# Shaping a minibinder against a Janibacter WXG100 protein

The starting design was a 90-residue minibinder with two helices joined by a loop, set against a WXG100 family type VII secretion target from Janibacter. All structures and outcomes described here were computed, and none was measured.

Target sequence: MAWLGMNLETVSGEIPKWSSLSEEVGSIINNTNTQVQAANEAWNGTDSDQFVGDWNDKYRPALEQIKQMIDQLVDQLTQDVNQQRETSGA

Starting binder: DSIADRIEELAKRARLSEELKKIIAPFKGIVKQLKSLKKRIPELASRAGYGDDPDIDEIIDSLDDIIDFWDRPVDRAEERRAEEREEEDD

Here is the predicted structure of the unmutated complex.
């Protein structure tokens, strides 16, 4: 059951918002890579290496997975809207 | 709003160098973006009928871990320097 009290117009308006979220996550990943690299170059030392390692090994993959999950939700919402149109004929 | 204040307060308390302050400042914007995502994603999921989806909970948990990672870069640098210096002659 894809809708809980929503009409087709409302759900269709949500799809671009989810797509925008995915683009925001991608932008966050890119900006963070840039800032982590800048921190590594300017901070020099063991603390900087550990910070860069945590980003590359843990948190960048987590953000990439979040983006992938959002993209899958966009696909699912799109399919739900198309099914609703075909079923109701509205 | 309180996140930007917390970062600034930690920088003052930790006796951050001018270079560390420049490195940390861009992460304030990144933390703000991540917190915005954390607030917006459950609202959009509820509107789309995914309010109880465990994938949404997983996204939120991952965002919390990433946000916590950025709230502490000053503390990590301070803890490392204190351990490397045997005296308090900073």
């Amino acid at each position: 059951m894809a809708w809980l009290g929503m009409n087709l117009e409302t759900v269709s308006g949500e799809i671009p918002k989810w797509s925008s979220l995915s683009e925001e996550v991608g932008s966050i990943i890119n900006n963070t890579n840039t800032q982590v690299q800048a921190a590594n170059e300017a901070w020099n030392g063991t603390d900087s290496d550990q910070f860069v390692g945590d980003w590359n090994d843990k948190y960048r993959p987590a953000l990439e997975q979040i983006k992938q999950m959002i993209d899958q939700l966009v696909d699912q919402l799109t399919q739900d809207v198309n099914q609703q149109r075909e079923t109701s004929g509205a | 709003d309180s996140i930007a204040d917390r970062i600034e307060e930690l920088a003052k308390r930790a006796r951050l160098s001018e270079e560390l302050k420049k490195i940390i400042a861009p992460f304030k914007g990144i933390v703000k973006q991540l917190k915005s995502l954390k607030k917006r994603i459950p609202e959009l999921a509820s509107r789309a009928g995914y309010g109880d989806d465990p994938d949404i909970d997983e996204i939120i948990d991952s965002l919390d871990d990433i946000i916590d990672f950025w709230d502490r870069p000053v503390d990590r640098a301070e803890e490392r320097r204190a351990e490397e210096r045997e005296e308090e002659d900073d």

The binder's first helix ran along the target, from Leu20 on target Trp43 to Ala48 on target Leu77. Its second helix returned alongside, placing Ile59 against target Ile66 and Met69, and Phe69 and Trp70 among the target's aromatic residues. Binder Arg40 and Arg47 formed salt bridges with target Glu24 and Glu14, respectively.

Each variant was made from, and compared with, the best design so far, called the parent. Residues belong to the binder unless labelled as the target's.

## Variant 1

The mutations were Arg47Gln, Gly49Gln and Asp65Glu. Arg47 had paired with target Glu14 while lying near the like charge of target Lys17. Gly49 had grazed target Ala2, and Asp65 target Tyr59.

The variant scored below the parent and was discarded. Its placement on the target was too uncertain to assign contacts. Replacing a loop glycine may have restricted the turn between the helices, but the mutations could not be separated.

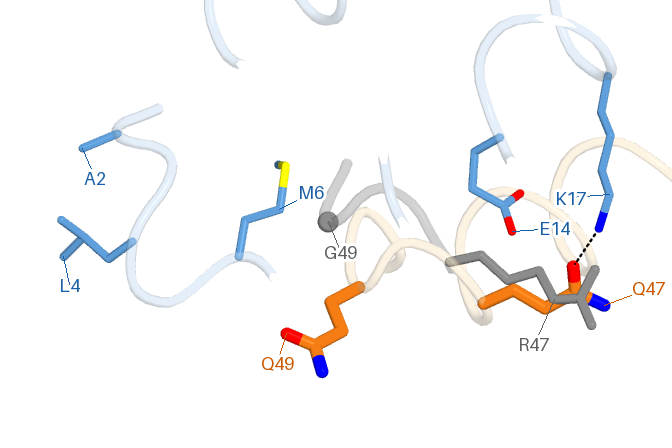
Arg47Gln and Gly49Gln near target Ala2, Glu14 and Lys17, with old side chains gray, new ones orange and target residues blue. Each close-up shows one of several predicted models, with close polar atoms joined by dashes; the text counts only contacts that most of the models share.

## Variant 2

Leu16Gln, Ala48Leu and Ala77Val came together. Only Ala48 had made a steady contact, with target Leu77.

This design was predicted to bind better and became the parent. Leu48 reached target Val11, Glu14 and Trp18, while the other new residues stayed off the interface. Leucine plausibly covered a largely nonpolar patch too wide for alanine, although it was not tested alone.

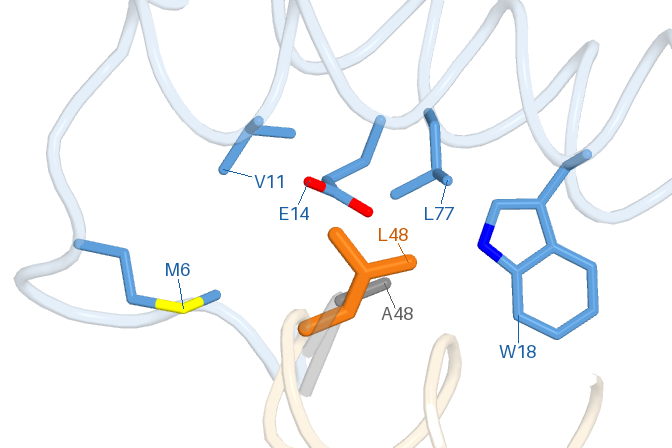
Ala48Leu with target Val11, Glu14, Trp18 and Leu77.

## Variant 3

Ile23Leu altered a residue resting on target Ala39, and Arg47Trp replaced the partner of target Glu14.

A large predicted loss followed, so the parent stayed. Leu23 touched target Ala38 and Ala39, and Trp47 lay against target Thr10 and Glu14 with no salt bridge. A bulky ring may have suited this polar edge poorly, or the different branching at position 23 may have disturbed the packing.

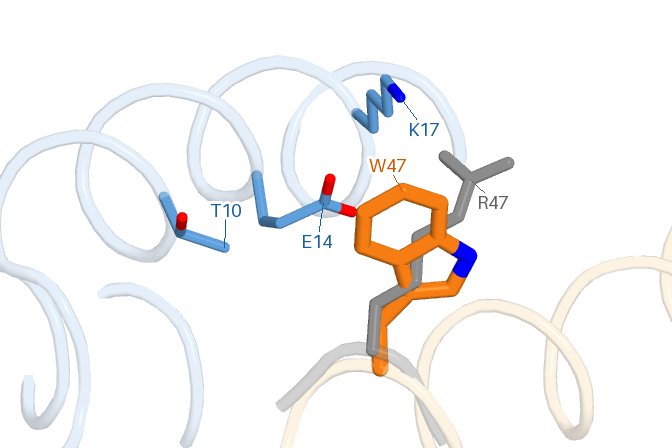
Arg47Trp beside target Thr10, Glu14 and Lys17.

## Variant 4

Leu37Ala and Trp70Phe each shrank a side chain. Leu37 had contacted target Leu21 and Glu24, and Trp70 had contacted target Thr32 and Trp55.

The modelled interaction got stronger, and both mutations were kept. Ala37 only brushed target Leu21. Phe70 retained the tryptophan's partners and added target Val36 and Phe51, while neighbouring Phe69 gained target Trp55. The smaller ring probably settled more fully into this hydrophobic cluster, though the trimming at position 37 could also have helped.

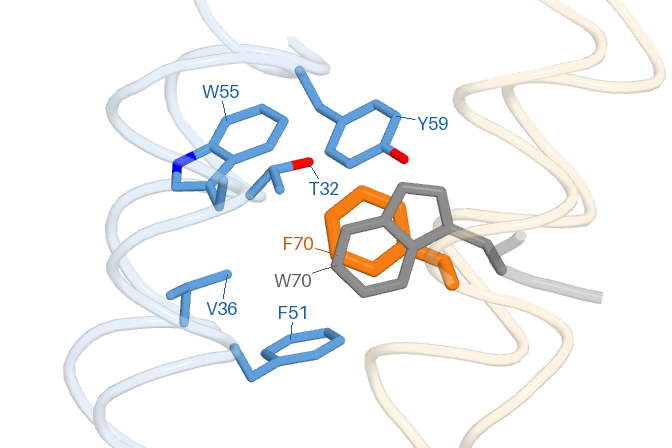
Trp70Phe among target Thr32, Val36, Phe51, Trp55 and Tyr59.

## Variant 5

This variant combined Ala37Thr, Ala45Met, Arg47Ile and Leu63Pro. Ala37 had lain at the margin of target Leu21, Ala45 against target Trp18, Arg47 against target Glu14, and Leu63 against target Ile66.

It ranked far lower, had no reliably predicted position on the target, and was dropped. Proline was a natural suspect, since it lacks the backbone hydrogen-bond donor needed within a helix. Methionine might also have crowded target Trp18.

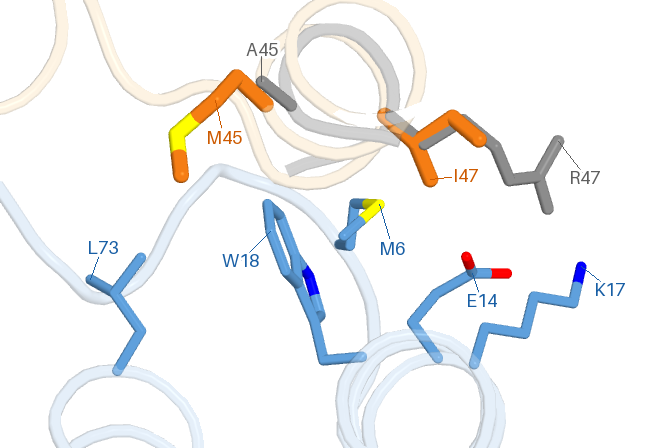
Arg47Ile and Ala45Met near target Glu14, Lys17 and Trp18.

## Variant 6

Gly51Met in the loop accompanied Asp75Glu in the second helix. Neither original residue had steadily touched the target.

The prediction hardly moved, and the parent was retained. Both replacements remained off the interface, and contacts gained elsewhere, including Leu20 on target Trp43, brought no net advantage.

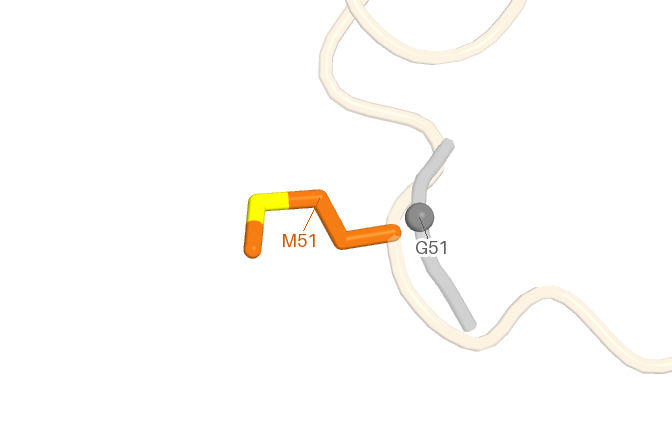
Gly51Met, with no target residue close enough to be drawn.

## Variant 7

The mutations were Lys39Arg, Ile66Thr and Asp71Lys. Ile66 had sat against target Tyr59, Ala62 and Leu63, whereas the other two had no lasting target contacts.

The result was a predicted gain, and all three were carried forward. Thr66 kept target Tyr59 and Leu63, and Arg39 and Lys71 stayed clear of the target. Elsewhere, Arg40 gained hydrogen bonds to target Ser20 and the backbone of target Lys17. The smaller threonine may have let the helices reseat, and the added positive charge may have suited an acidic target, but the contacts did not settle the cause.

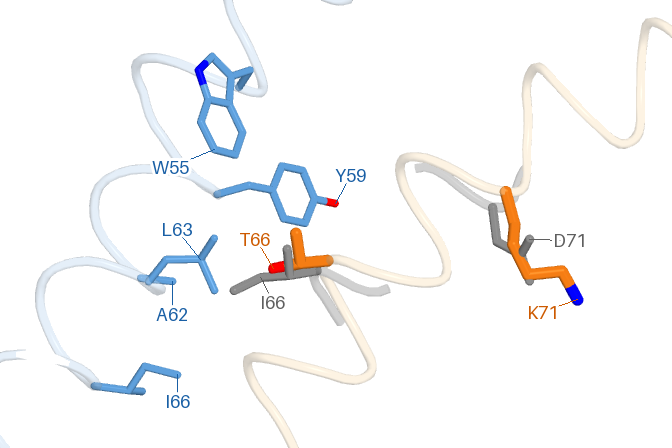
Ile66Thr with target Tyr59, Ala62 and Leu63.

## Variant 8

Leu34Trp, Asp55Asn and Thr66Ile were introduced together. Leu34 had contacted target Ile28 and Leu63, Asp55 target Met69, and Thr66 target Tyr59 and Leu63.

The variant was predicted to bind worse and was set aside. Trp34 added target Val25 and Ile29 and a hydrogen bond to target Thr32, Ile66 added target Trp55, and Asn55 stayed on target Met69. However, Ile56 lost target Trp18 and Glu58 lost target Met69. Extra bulk in the middle of the interface may have displaced its neighbours, outweighing the new contacts.

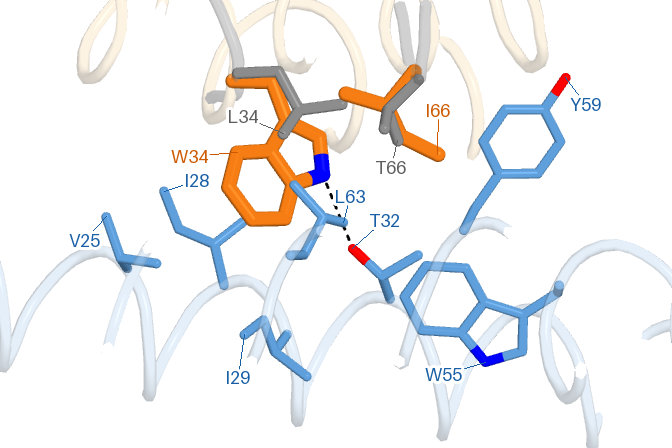
Leu34Trp and Thr66Ile among target Val25, Ile28, Thr32, Trp55, Tyr59 and Leu63.

## Variant 9

Gly51Met was paired with Glu78Lys, both at positions with no steady target contact.

The design scored level with the parent, which remained in place. No contacts changed, suggesting that even a charge reversal mattered little at this site off the interface.

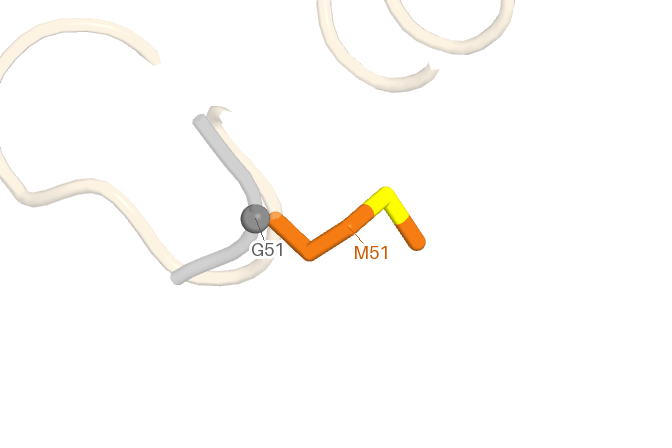
The Gly51Met site, too far from the target for any of its residues to be shown.

## Variant 10

Ser17Ala changed a residue outside the interface, and Arg40Lys changed one within it. Arg40 had bridged to target Glu24, leaned on target Leu21, and hydrogen-bonded to target Ser20 and the backbone of target Lys17.

Predicted binding was essentially unchanged, and neither mutation was adopted. Lys40 kept only the salt bridge, so arginine's additional contacts appeared dispensable.

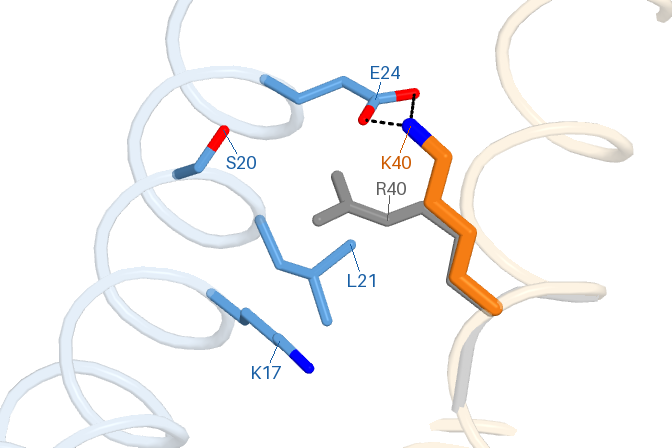
Arg40Lys facing target Lys17, Ser20, Leu21 and Glu24.

## Variant 11

This design carried Gln16Trp, Arg47Ser, Glu58Lys and Ile59Met. Gln16 had been free of the target, and Arg47 had paired with target Glu14. Glu58 had touched target Met69, and Ile59 both target Ile66 and Met69.

It ranked alongside the parent and did not replace it. Trp16 made no steady contact, Lys58 grazed target Gln65, and Met59 extended to target Ile70. Ser47 still touched target Glu14 but could form no salt bridge. Unless the other mutations compensated, that bridge was not essential, and its removal alone was unlikely to explain the earlier predicted losses.

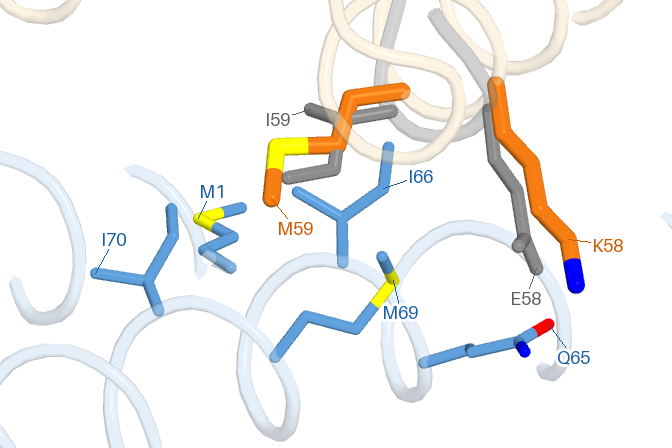
Ile59Met and Glu58Lys near target Gln65, Ile66, Met69 and Ile70.

## Variant 12

Glu58Ile and Leu63Trp altered the second helix, where the old residues had rested on target Met69 and Ile66, respectively.

The modelled interaction got weaker, and the parent was kept. Ile58 lost steady contact, while Trp63 spread across target Val25, Leu63 and Ile66. Meanwhile Ile41, Tyr50 and Asp55 lost target Leu21, Leu73 and Met69, respectively. As in variant 8, a central tryptophan may have wedged the surrounding surfaces apart.

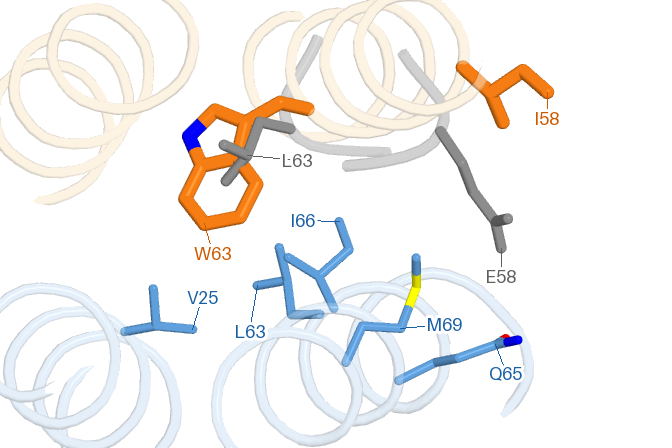
Leu63Trp and Glu58Ile with target Val25, Leu63, Ile66 and Met69.

## Variant 13

The mutations were Pro26Ala, Ser62Leu, Pro73Gly and Arg76Gln. Pro26 had contacted target Gln35, and Pro73 target Phe51. Ser62 had scarcely reached target Ala62 and Ile66, and Arg76 had no steady partner.

This variant scored above the parent and took its place. Leu62 lay against target Ala62, Gln65 and Ile66, while Ala26 and Gly73 only brushed their former partners. Gln76 and Val77 met target Trp43, and Arg72 hydrogen-bonded to target Tyr59. Leucine probably filled an underused patch, and removing the prolines may have let both helices lie more favorably. Their shares of the predicted gain were unresolved.

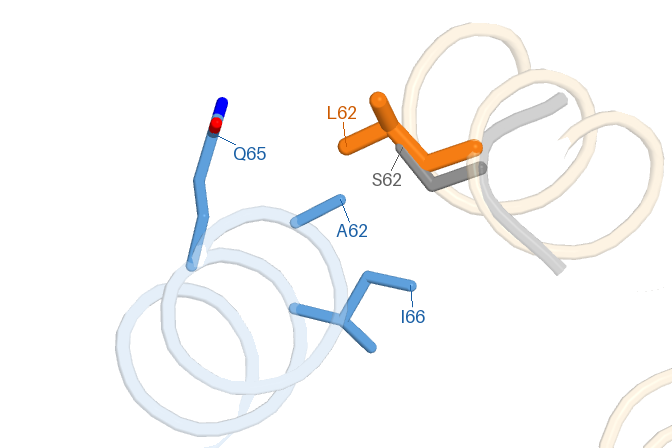
Ser62Leu against target Ala62, Gln65 and Ile66.

## Variant 14

Glu19Asp, Phe70Glu and Gly73Asp each installed an acidic side chain. Glu19 had touched target Ala42, Phe70 had nestled among target Thr32, Val36, Phe51 and Trp55, and Gly73 had skimmed target Phe51.

The design was predicted to bind far worse and was rejected. Asp19 drew back from target Ala42. Glu70 left the cluster for target Tyr59, and Asp73, despite a hydrogen bond to that tyrosine, approached the like charge of target Asp54. Phe27 also lost target Ala39 and Trp43. Removing a well-packed ring and bringing negative charge to an aromatic patch was the likeliest explanation.

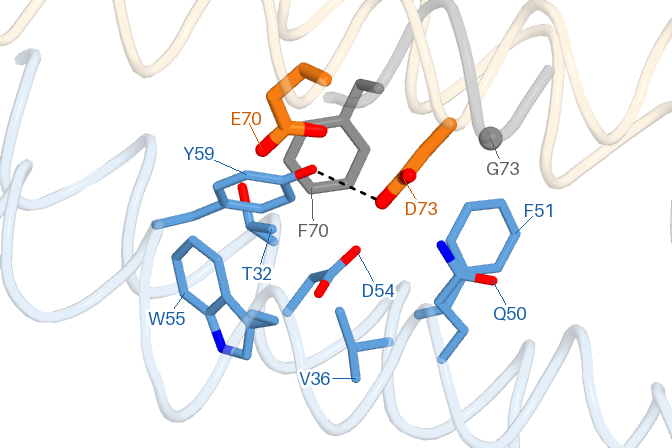
Phe70Glu and Gly73Asp near target Val36, Phe51, Asp54, Trp55 and Tyr59.

## Variant 15

Glu19Asp was combined with Ile30Thr and Arg40Lys. Glu19 had contacted target Ala42, Ile30 target Thr32 and Gln35, and Arg40 target Lys17, Leu21 and Glu24.

There was no clear predicted gain or loss, so the parent stood. Asp19 kept its contact, Thr30 hydrogen-bonded to both of its predecessor's partners, and Lys40 again retained just the salt bridge. The tolerance of Asp19 here pointed to positions 70 and 73 as the source of the predicted loss in variant 14.

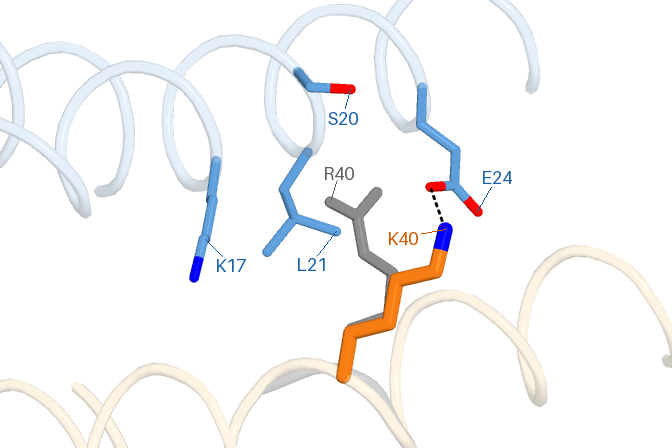
Arg40Lys alongside target Lys17, Ser20, Leu21 and Glu24.

## Variant 16

Lys12Arg, Ile30Thr and Gly51Met were made together. Only Ile30 had steadily touched the target, at Thr32 and Gln35.

The variant ranked about the same and was not adopted. Arg12 and Met51 stayed off the interface, while Thr30 again hydrogen-bonded to target Thr32 and Gln35. Polar bonding and nonpolar packing seemed to be an even trade at this site.

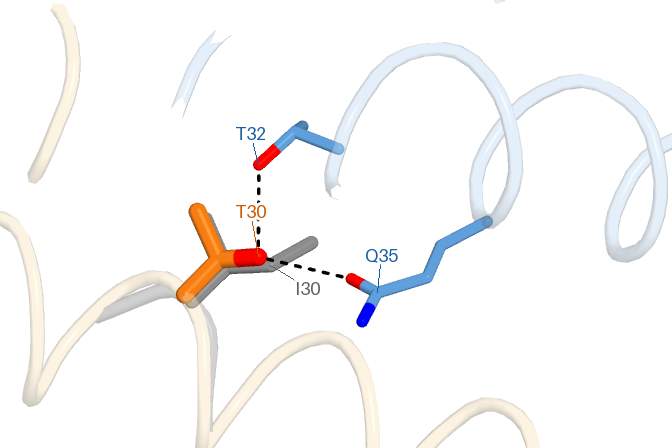
Ile30Thr with target Thr32 and Gln35.

## The resulting design and the target's preferences

The best design was variant 13, which accumulated the mutations of variants 2, 4, 7 and 13. It ranked far higher than the starting design, and its interface was predicted with confidence.

Final binder: DSIADRIEELAKRARQSEELKKIIAAFKGIVKQLKSAKRRIPELASRLGYGDDPDIDEIIDLLDDTIDFFKRGVDQVEERRAEEREEEDD

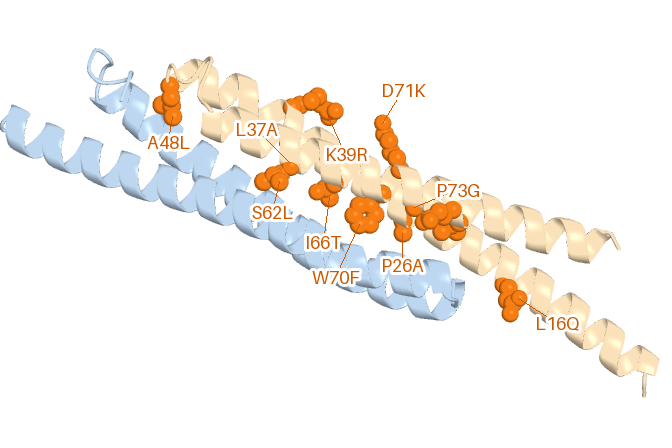
The final complex, with the target pale blue, the binder pale orange and side chains that differ from the start as orange spheres.

The predictions favored a long, mainly hydrophobic interface built from side chains of moderate size. At one end, Phe27, Phe69 and Phe70 engaged the target's aromatic cluster of Trp43, Phe51, Trp55 and Tyr59, supported by Leu20 and Ile23 on target Trp43. Near the loop, Leu44, Ala45 and Leu48 covered target Trp18. Between these regions, aliphatic residues at positions 34, 59, 62 and 63 met target Ile28, Leu63, Ile66 and Met69. The favored designs had leucine in place of small residues at 48 and 62, but the smaller alanine, threonine and phenylalanine at 37, 66 and 70. Each of these arrived with other mutations, so their individual merits remained inferences.

The polar margins were more permissive. Position 40 accepted either arginine or lysine opposite target Glu24, position 30 accepted isoleucine or threonine, and position 47 tolerated serine, although variants with glutamine, tryptophan or isoleucine there ranked lower. The predictions argued against designs with tryptophan at 34 or 63, proline within the helix at 63, or acidic residues at 70 and 73. Overall, they favored side chains that fitted the available space and preserved their neighbours' packing over those that simply touched more of the target.